# Fitting a nanobody to a homeodomain

A tyrosine in a loop between two helices marked this site on the target, a homeobox domain-containing protein from Bilateria. Aromatic side chains of the starting nanobody gathered around it. All structures and binding effects described here were predicted by a model, and experiments might tell another story.

Target sequence: MGRNQKRKRRHRTIFTEEQLEQLEATFEKTHYPDVMLREELALKVDLKEERVEVWFKNRRAKWRKQKREQQEATKRAAAAAAAASADRAMRDREEKARRKIARSKKSITETS

Starting nanobody: EVQLVESGGGLVQAGGSLRLSCVASGITDGVDIEAWYRQPPGNERDWVATIRGGKIYYADSVKGRFTVSRDNAKNTLYLQMNSLEPEDTATYYCWDDKNEIWGQGTLVTVSS

The two are predicted to dock like this:
Amino acid sequence: MGRNQKRKRRHRTIFTEEQLEQLEATFEKTHYPDVMLREELALKVDLKEERVEVWFKNRRAKWRKQKREQQEATKRAAAAAAAASADRAMRDREEKARRKIARSKKSITETS
Amino acid sequence: EVQLVESGGGLVQAGGSLRLSCVASGITDGVDIEAWYRQPPGNERDWVATIRGGKIYYADSVKGRFTVSRDNAKNTLYLQMNSLEPEDTATYYCWDDKNEIWGQGTLVTVSS
């Protein structure tokens, strides 16, 4: 028994690999399929059009989440680079200040 | 903030041609303008064409008549529309996937 897997009929939508391929292929074409495209797809995946609309809504949310995570990673990298530059600038200022103090101390000991 | 500006719409006789442009303006970290949609008067927005990752897709109603292209140096998306028909009358919009914004739209009216 093996090649023709039965779907559970109640309360769940179980997609075959072929059905998911059709849904994803359409998403590649457009994130906002029109009525005709949604109806055609619904027939191919054996779902009501309403369920196809929900799938696209969820798929867009997933896409947006991926985009936000990518943007946040880029922001984090930029902030780390800025912090490294600020640390370098601070160390340079501290070294310059130390040299100024050392020069003042030398001047005091020579006069006294 | 970023804004998408469509241009090139107007009144044209059936059989004529128009070239639409979509360009981003304002301050942005980039755009991802990959698709054209259109909204006929009193109807919902229909998908027209997508150029994504080197692949190009068209709605069946415009195949062979419309050509989408992109100039990455100018961040500009184009739609060349040939053999226009009255059914192509609509406000045409571009969509920016990165910033999740629609353009203001450009009206195309095709008369016979």

Residues are numbered sequentially along each chain, without an antibody numbering scheme. The tyrosine was target Y32, and its partners were binder Y37, W95 and W102. The binder's second recognition loop, CDR2, lay along target E28, K29 and H31, while CDR3 reached target R64 on a nearby helix. Each round made replacements in the best binder so far, called the reference, and was judged against it.

Round 1. Y57E + D97W + K98D + E100W changed CDR2 and CDR3 together. Binder Y57 had rested on target E28 and K29, D97 had hydrogen-bonded to target H31, K98 had grazed target Q71, and E100 had formed a salt bridge with target R64. Predicted affinity decreased sharply, and no reliable pose emerged. Placing an acid beside target E28 and removing the salt bridge were both plausible causes.

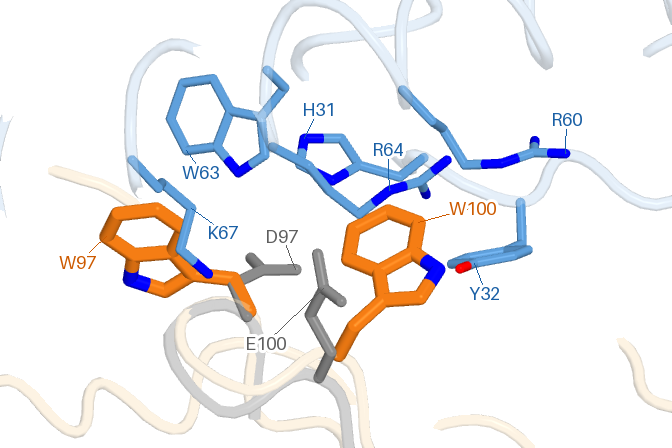
D97W + E100W laid onto the earlier pose, with old side chains in gray, new ones in orange and target residues, including H31, W63 and R64, in blue. Throughout, dashed lines are the polar contacts of just the one model drawn; the discussion ignores those that don't recur across predictions.

Round 2. D97N turned the acid that hydrogen-bonded to target H31 into a neutral amide. The result was a poorer predicted binder. Binder N97 lay against target W63 instead, which suggested that the charged aspartate was the better partner for the histidine.

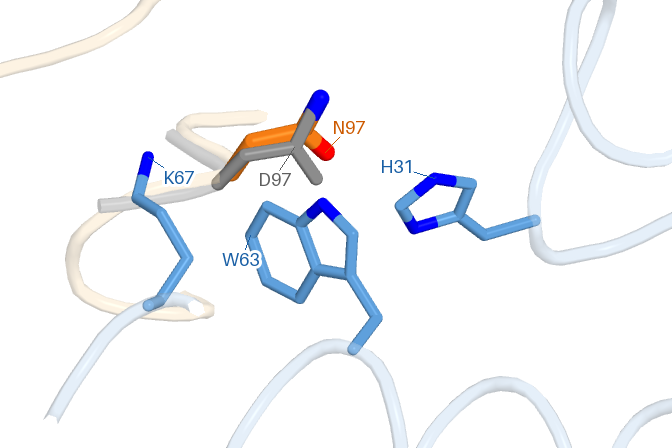
D97N beside target H31, W63 and K67.

Round 3. T50Q + W95M + D97V + E100N replaced the binder's contacts with the target's K29 backbone, Y32, H31 and R64, respectively. Predicted affinity was far lower. The model could not place this variant with confidence, so the cause stayed uncertain, though disturbing so much of the interface at once was a likely one.

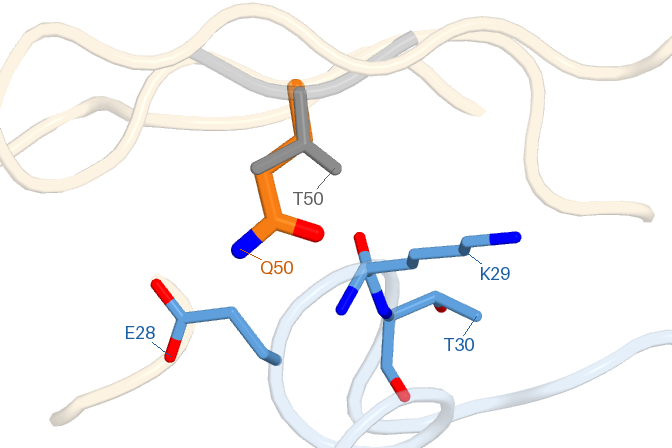
T50Q laid onto the earlier pose, near target E28, K29 and T30.

Round 4. Next came R52Y + W95V + K98Q + N99D. Binder R52 had hydrogen-bonded to the target's E28 backbone and leaned on its H31, W95 had met target Y32, K98 had brushed target Q71, and N99 had no consistent partner. The set was expected to hurt badly. No dependable pose resulted, perhaps because the arginine was gone and valine offered target Y32 little surface.

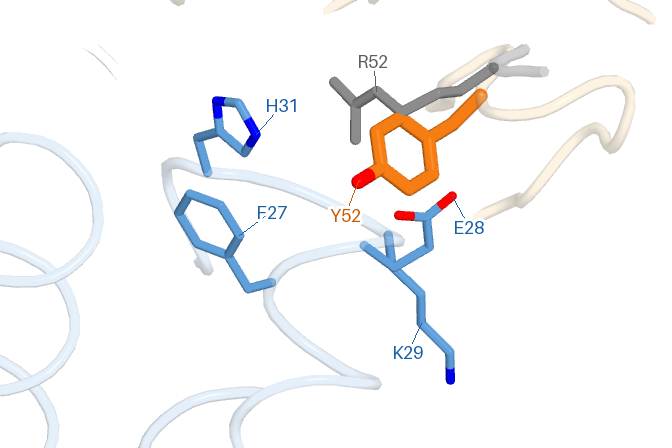
R52Y laid onto the earlier pose, near target F27, E28 and H31.

Round 5. T50A + Y57N + K98R + N99Q altered the threonine bonded to the target's K29 backbone, the tyrosine over target E28 and K29, and two peripheral CDR3 residues. Predicted affinity decreased steeply, leaving the starting design as the reference. The binder's placement was uncertain, but alanine lacks threonine's hydroxyl and asparagine lacks tyrosine's broad face, and either loss could have mattered.

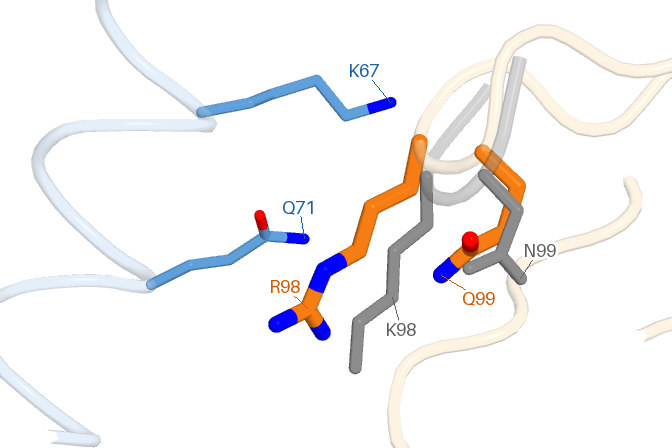
K98R + N99Q laid onto the earlier pose, near target K67 and Q71.

Round 6. G30I + I56L + W95F + K98W changed two residues without steady contacts, the ring against target Y32 and the lysine skimming target Q71. This was a better predicted binder and became the reference. Binder W98 lay across target R64, K67 and R68, I30 reached target Q71, and F95 stayed on target Y32. Binder D32 also met target W63, while W47 and R52 gained hydrogen bonds to target D34 and F27, respectively. An aromatic ring suits the long, positively charged side chains of that helix, although no replacement could be credited alone.

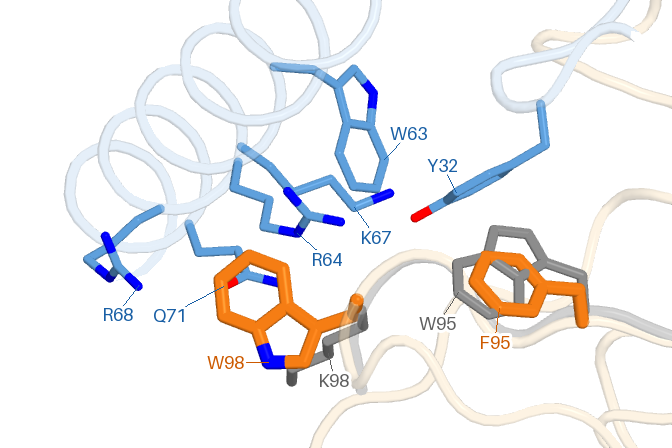
K98W + W95F near target Y32, R64, K67 and R68, with the old binder laid onto the new pose.

Round 7. I30H + D32Y + R52H + W98F involved all three loops. Binder I30 had touched target Q71, D32 target W63 and K67, R52 target F27, E28 and H31, and W98 target R64, K67 and R68. Predicted affinity was about the same, and the reference stayed. Binder H30, Y32 and F98 still lay on the helix, but H52 only grazed target E28. Gains and losses may have cancelled.

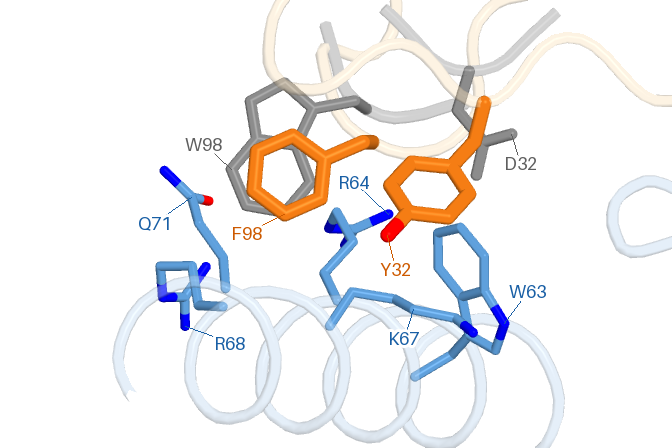
W98F + D32Y beside target W63, R64, K67 and R68.

Round 8. Y57F removed the hydroxyl that hydrogen-bonded to target E28. Predicted affinity hardly moved, and the replacement was not kept. The ring still covered target E28 and K29. Binder K55 gained a salt bridge to target E28 as binder R52 stopped packing against it, and the hydroxyl appeared dispensable.

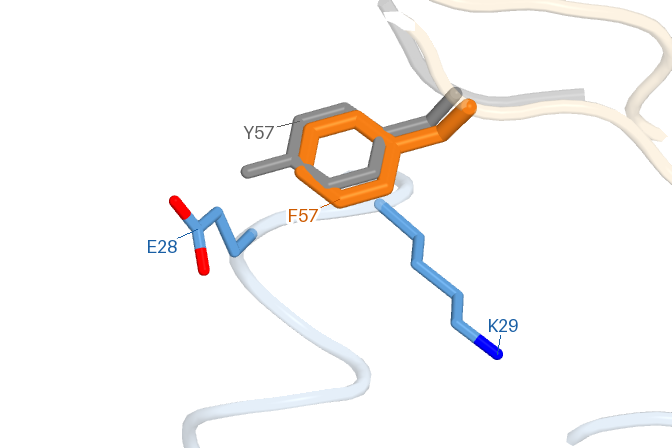
Y57F beside target E28 and K29.

Round 9. R52M replaced the arginine that hydrogen-bonded to the target backbone at F27 and E28 and pressed against target E28 and H31. It was expected to hurt greatly. Methionine kept only the packing on target E28, and a new salt bridge from binder K55 did not compensate. The arginine's charged, hydrogen-bonding tip probably mattered more than its length.

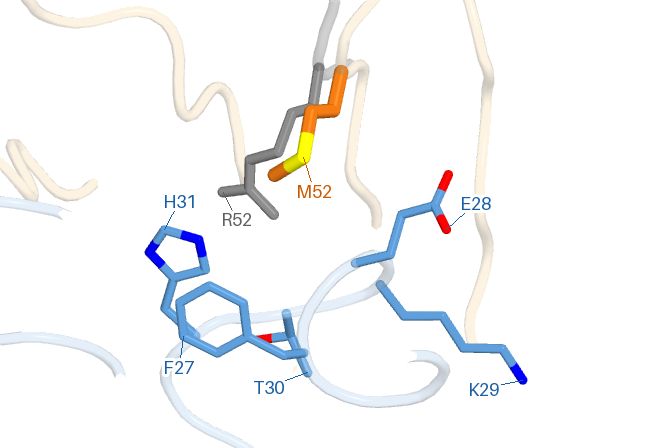
R52M beside target F27 through H31.

Round 10. I30V shortened the side chain touching target Q71. Predicted affinity was essentially unchanged, so the reference kept isoleucine. Valine still reached the glutamine, apparently well enough, although a backbone hydrogen bond between binder D97 and target R64 disappeared.

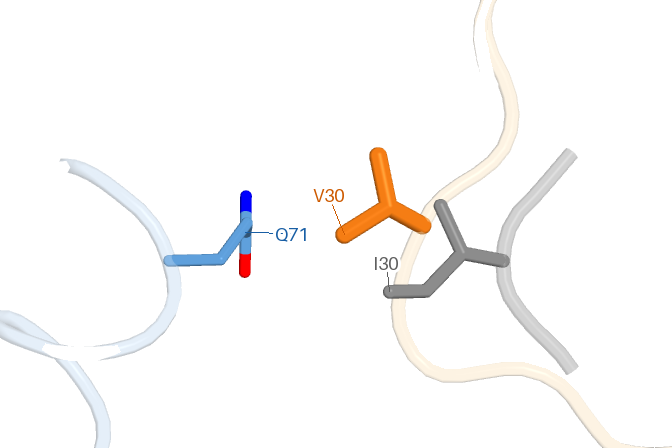
I30V beside target Q71.

Round 11. Y57R + F95V + W98D + E100D exchanged the rings lying on target E28 and K29, on target Y32 and on the basic helix, and shortened the acid linking target Y32 and R64. The variant was a far poorer predicted binder and had no trustworthy pose. Charges that looked complementary apparently could not make up for the lost aromatic surface and shorter reach.

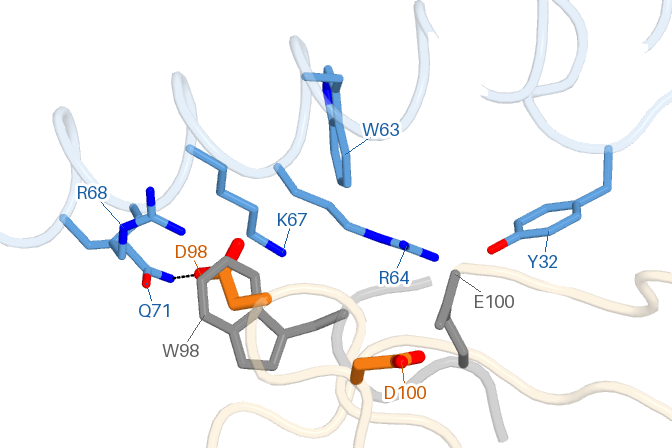
W98D + E100D with target Y32, R64, K67 and R68.

Round 12. K55M changed a CDR2 lysine that had no lasting target contact in the reference. It was expected neither to help nor to hurt, and was not carried forward. Methionine found no partner either, consistent with a position at the edge of the interface.

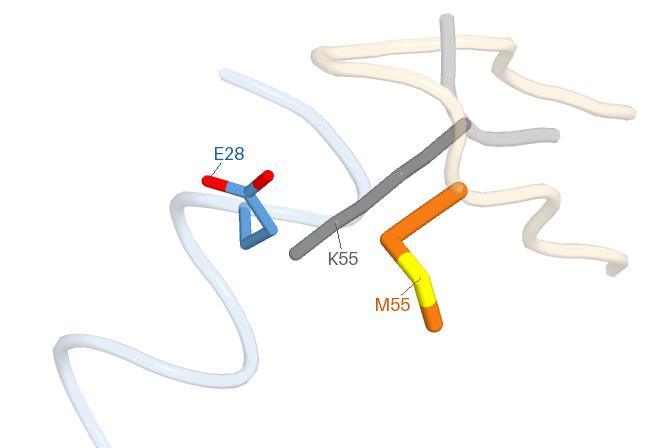
K55M with target E28.

Round 13. W98F, this time alone, put a smaller ring where tryptophan had covered target R64, K67 and R68. Predicted affinity increased, making this the reference. Binder F98 kept those contacts and added target W63 and a backbone hydrogen bond to target R64. Target R68 also gained a salt bridge from binder D29 and packing from binder I30. The smaller ring may have let the loops settle closer in this background.

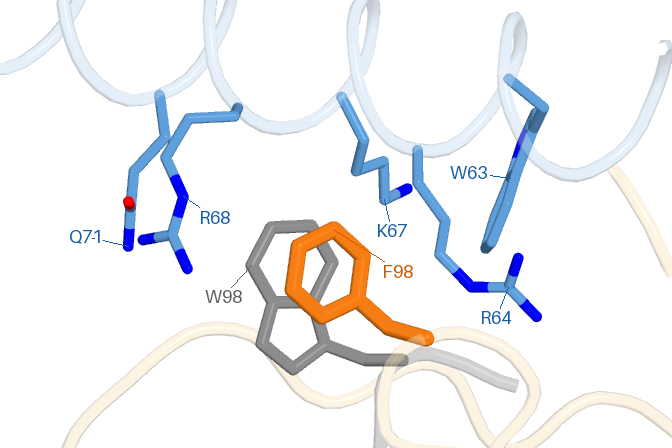
W98F beside target W63, R64, K67 and R68.

Round 14. I30L + R52Y + Y57W + F98Y changed binder I30 and F98, both on the basic helix, along with R52 and Y57, both hydrogen-bonded to target E28. Predicted affinity was much lower. Binder Y52 bonded to target W63 in place of the F27 and E28 backbone, and L30 touched only target Q71. Binder W57 and Y98 kept their packing, but backbone bonds to target R64 and the salt bridge to target R68 vanished. Given round 9, losing binder R52 was the leading suspect.

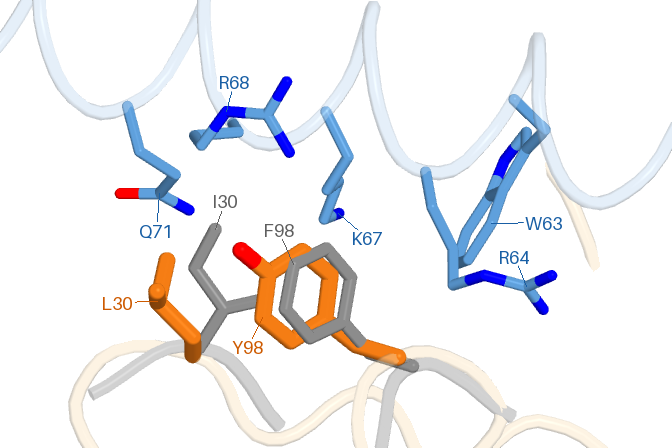
F98Y + I30L beside target W63, R64, K67, R68 and Q71.

Round 15. In D32Q + E34M + G53E + F98W, binder D32 had touched target W63, F98 had spanned the basic helix, and the other two had no steady partners. The combination was expected to help and became the reference. Binder W98 kept the phenylalanine's contacts, while Q32, M34 and E53 made no lasting ones. Binder V31 and I33 now met target W63, and V31 also target K67, although D29 and I30 let go of target R68. CDR1 may have rearranged favorably, but the contacts did not reveal which replacement was responsible.

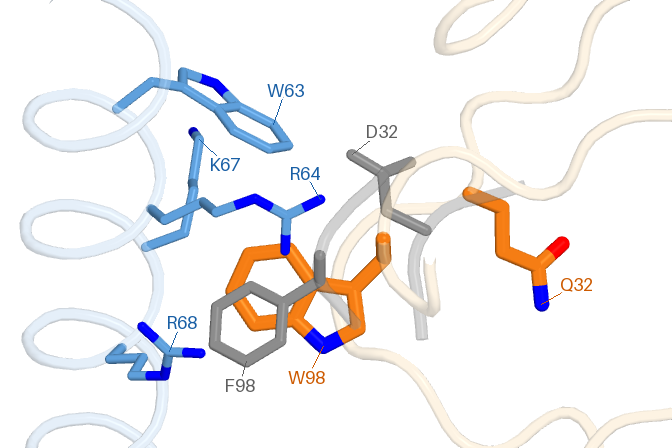
F98W + D32Q beside target W63, R64, K67 and R68.

Round 16. I30G + Y57W + F95W + W98F removed the side chain on target Q71 and resized the rings on target E28 and K29, target Y32 and the basic helix. Predicted affinity decreased. Binder W57 and W95 kept their packing partners, but F98 touched only target Q71, and G30 and V31 lost their hold on the helix. Since W98F alone was favored in round 13, the best ring there probably depended on its neighbors.

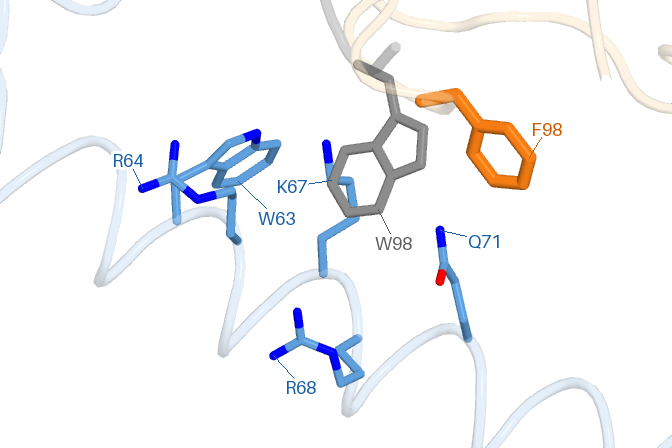
W98F with target W63, R64, K67, R68 and Q71.

Round 17. I30V + I33L + R52G + F95I altered the binder's contacts with target Q71, W63, the E28 and H31 pair, and Y32, respectively. A much poorer predicted binder resulted. Binder L33 touched target H31 and W63, and I95 stayed on target Y32, but V30, V31 and G52 lost their contacts. Removing the arginine again offered the likeliest explanation.

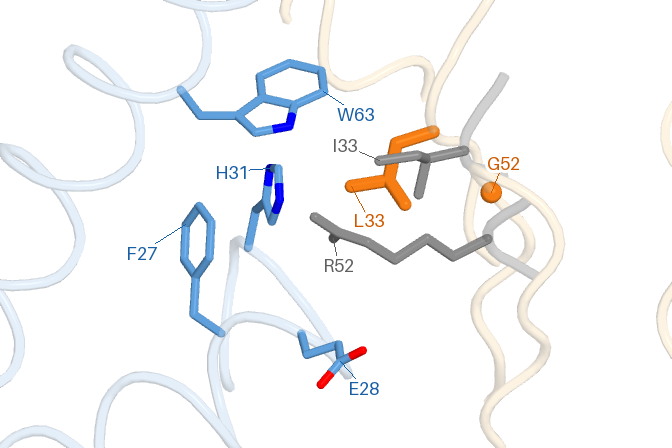
R52G + I33L beside target F27, E28, H31 and W63.

Round 18. R52A + F95I + W98D + E100Y replaced the arginine at target E28 and H31, the rings on target Y32 and the basic helix, and the glutamate paired with target R64. Predicted affinity was far lower. The nanobody took a different pose, with D98 salt-bridged to target K57, Y100 against target Y32 and R38, and A52 just brushing target R64. Too few of the original anchors seemed to remain.

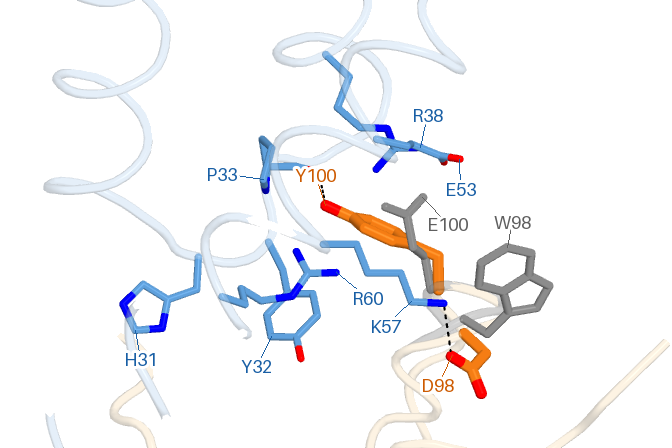
E100Y + W98D near target Y32, R38 and K57, with the old binder laid onto the new pose.

The best design came from round 15 and was a far better predicted binder than the start. It carried G30I + D32Q + E34M + G53E + I56L + W95F + K98W, and its interface was modelled with confidence.

Final nanobody: EVQLVESGGGLVQAGGSLRLSCVASGITDIVQIMAWYRQPPGNERDWVATIREGKLYYADSVKGRFTVSRDNAKNTLYLQMNSLEPEDTATYYCFDDWNEIWGQGTLVTVSS

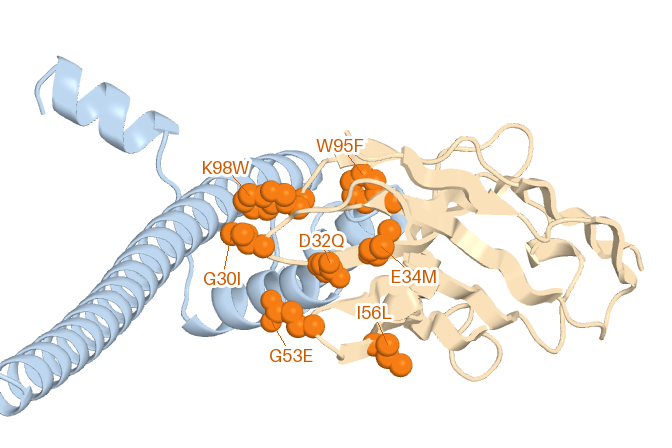
The whole final complex, with the target in pale blue, the binder in pale orange and side chains that differ from the start as orange spheres.

Along target F27 to H31, the predictions favored precise polar partners. Binder R52 and D97 had the clearest support, since replacing either alone lowered predicted affinity, greatly so for the arginine. Binder T50 and the framework residues Y37 and W47 also held this region, though none was tested alone. At binder position 57, tyrosine and phenylalanine served about equally.

Around target Y32, the favored designs had an aromatic ring at binder position 95 and kept binder E100 paired with target R64, although both positions were only changed in combinations. On the helix bearing target W63, R64, K67 and R68, the predictions favored phenylalanine or tryptophan at binder position 98, supported by branched hydrophobic residues at binder positions 30, 31 and 33. They argued against removing binder R52, turning D97 into an amide, or trading several interface rings for small or charged side chains, even where the charges seemed to match the target.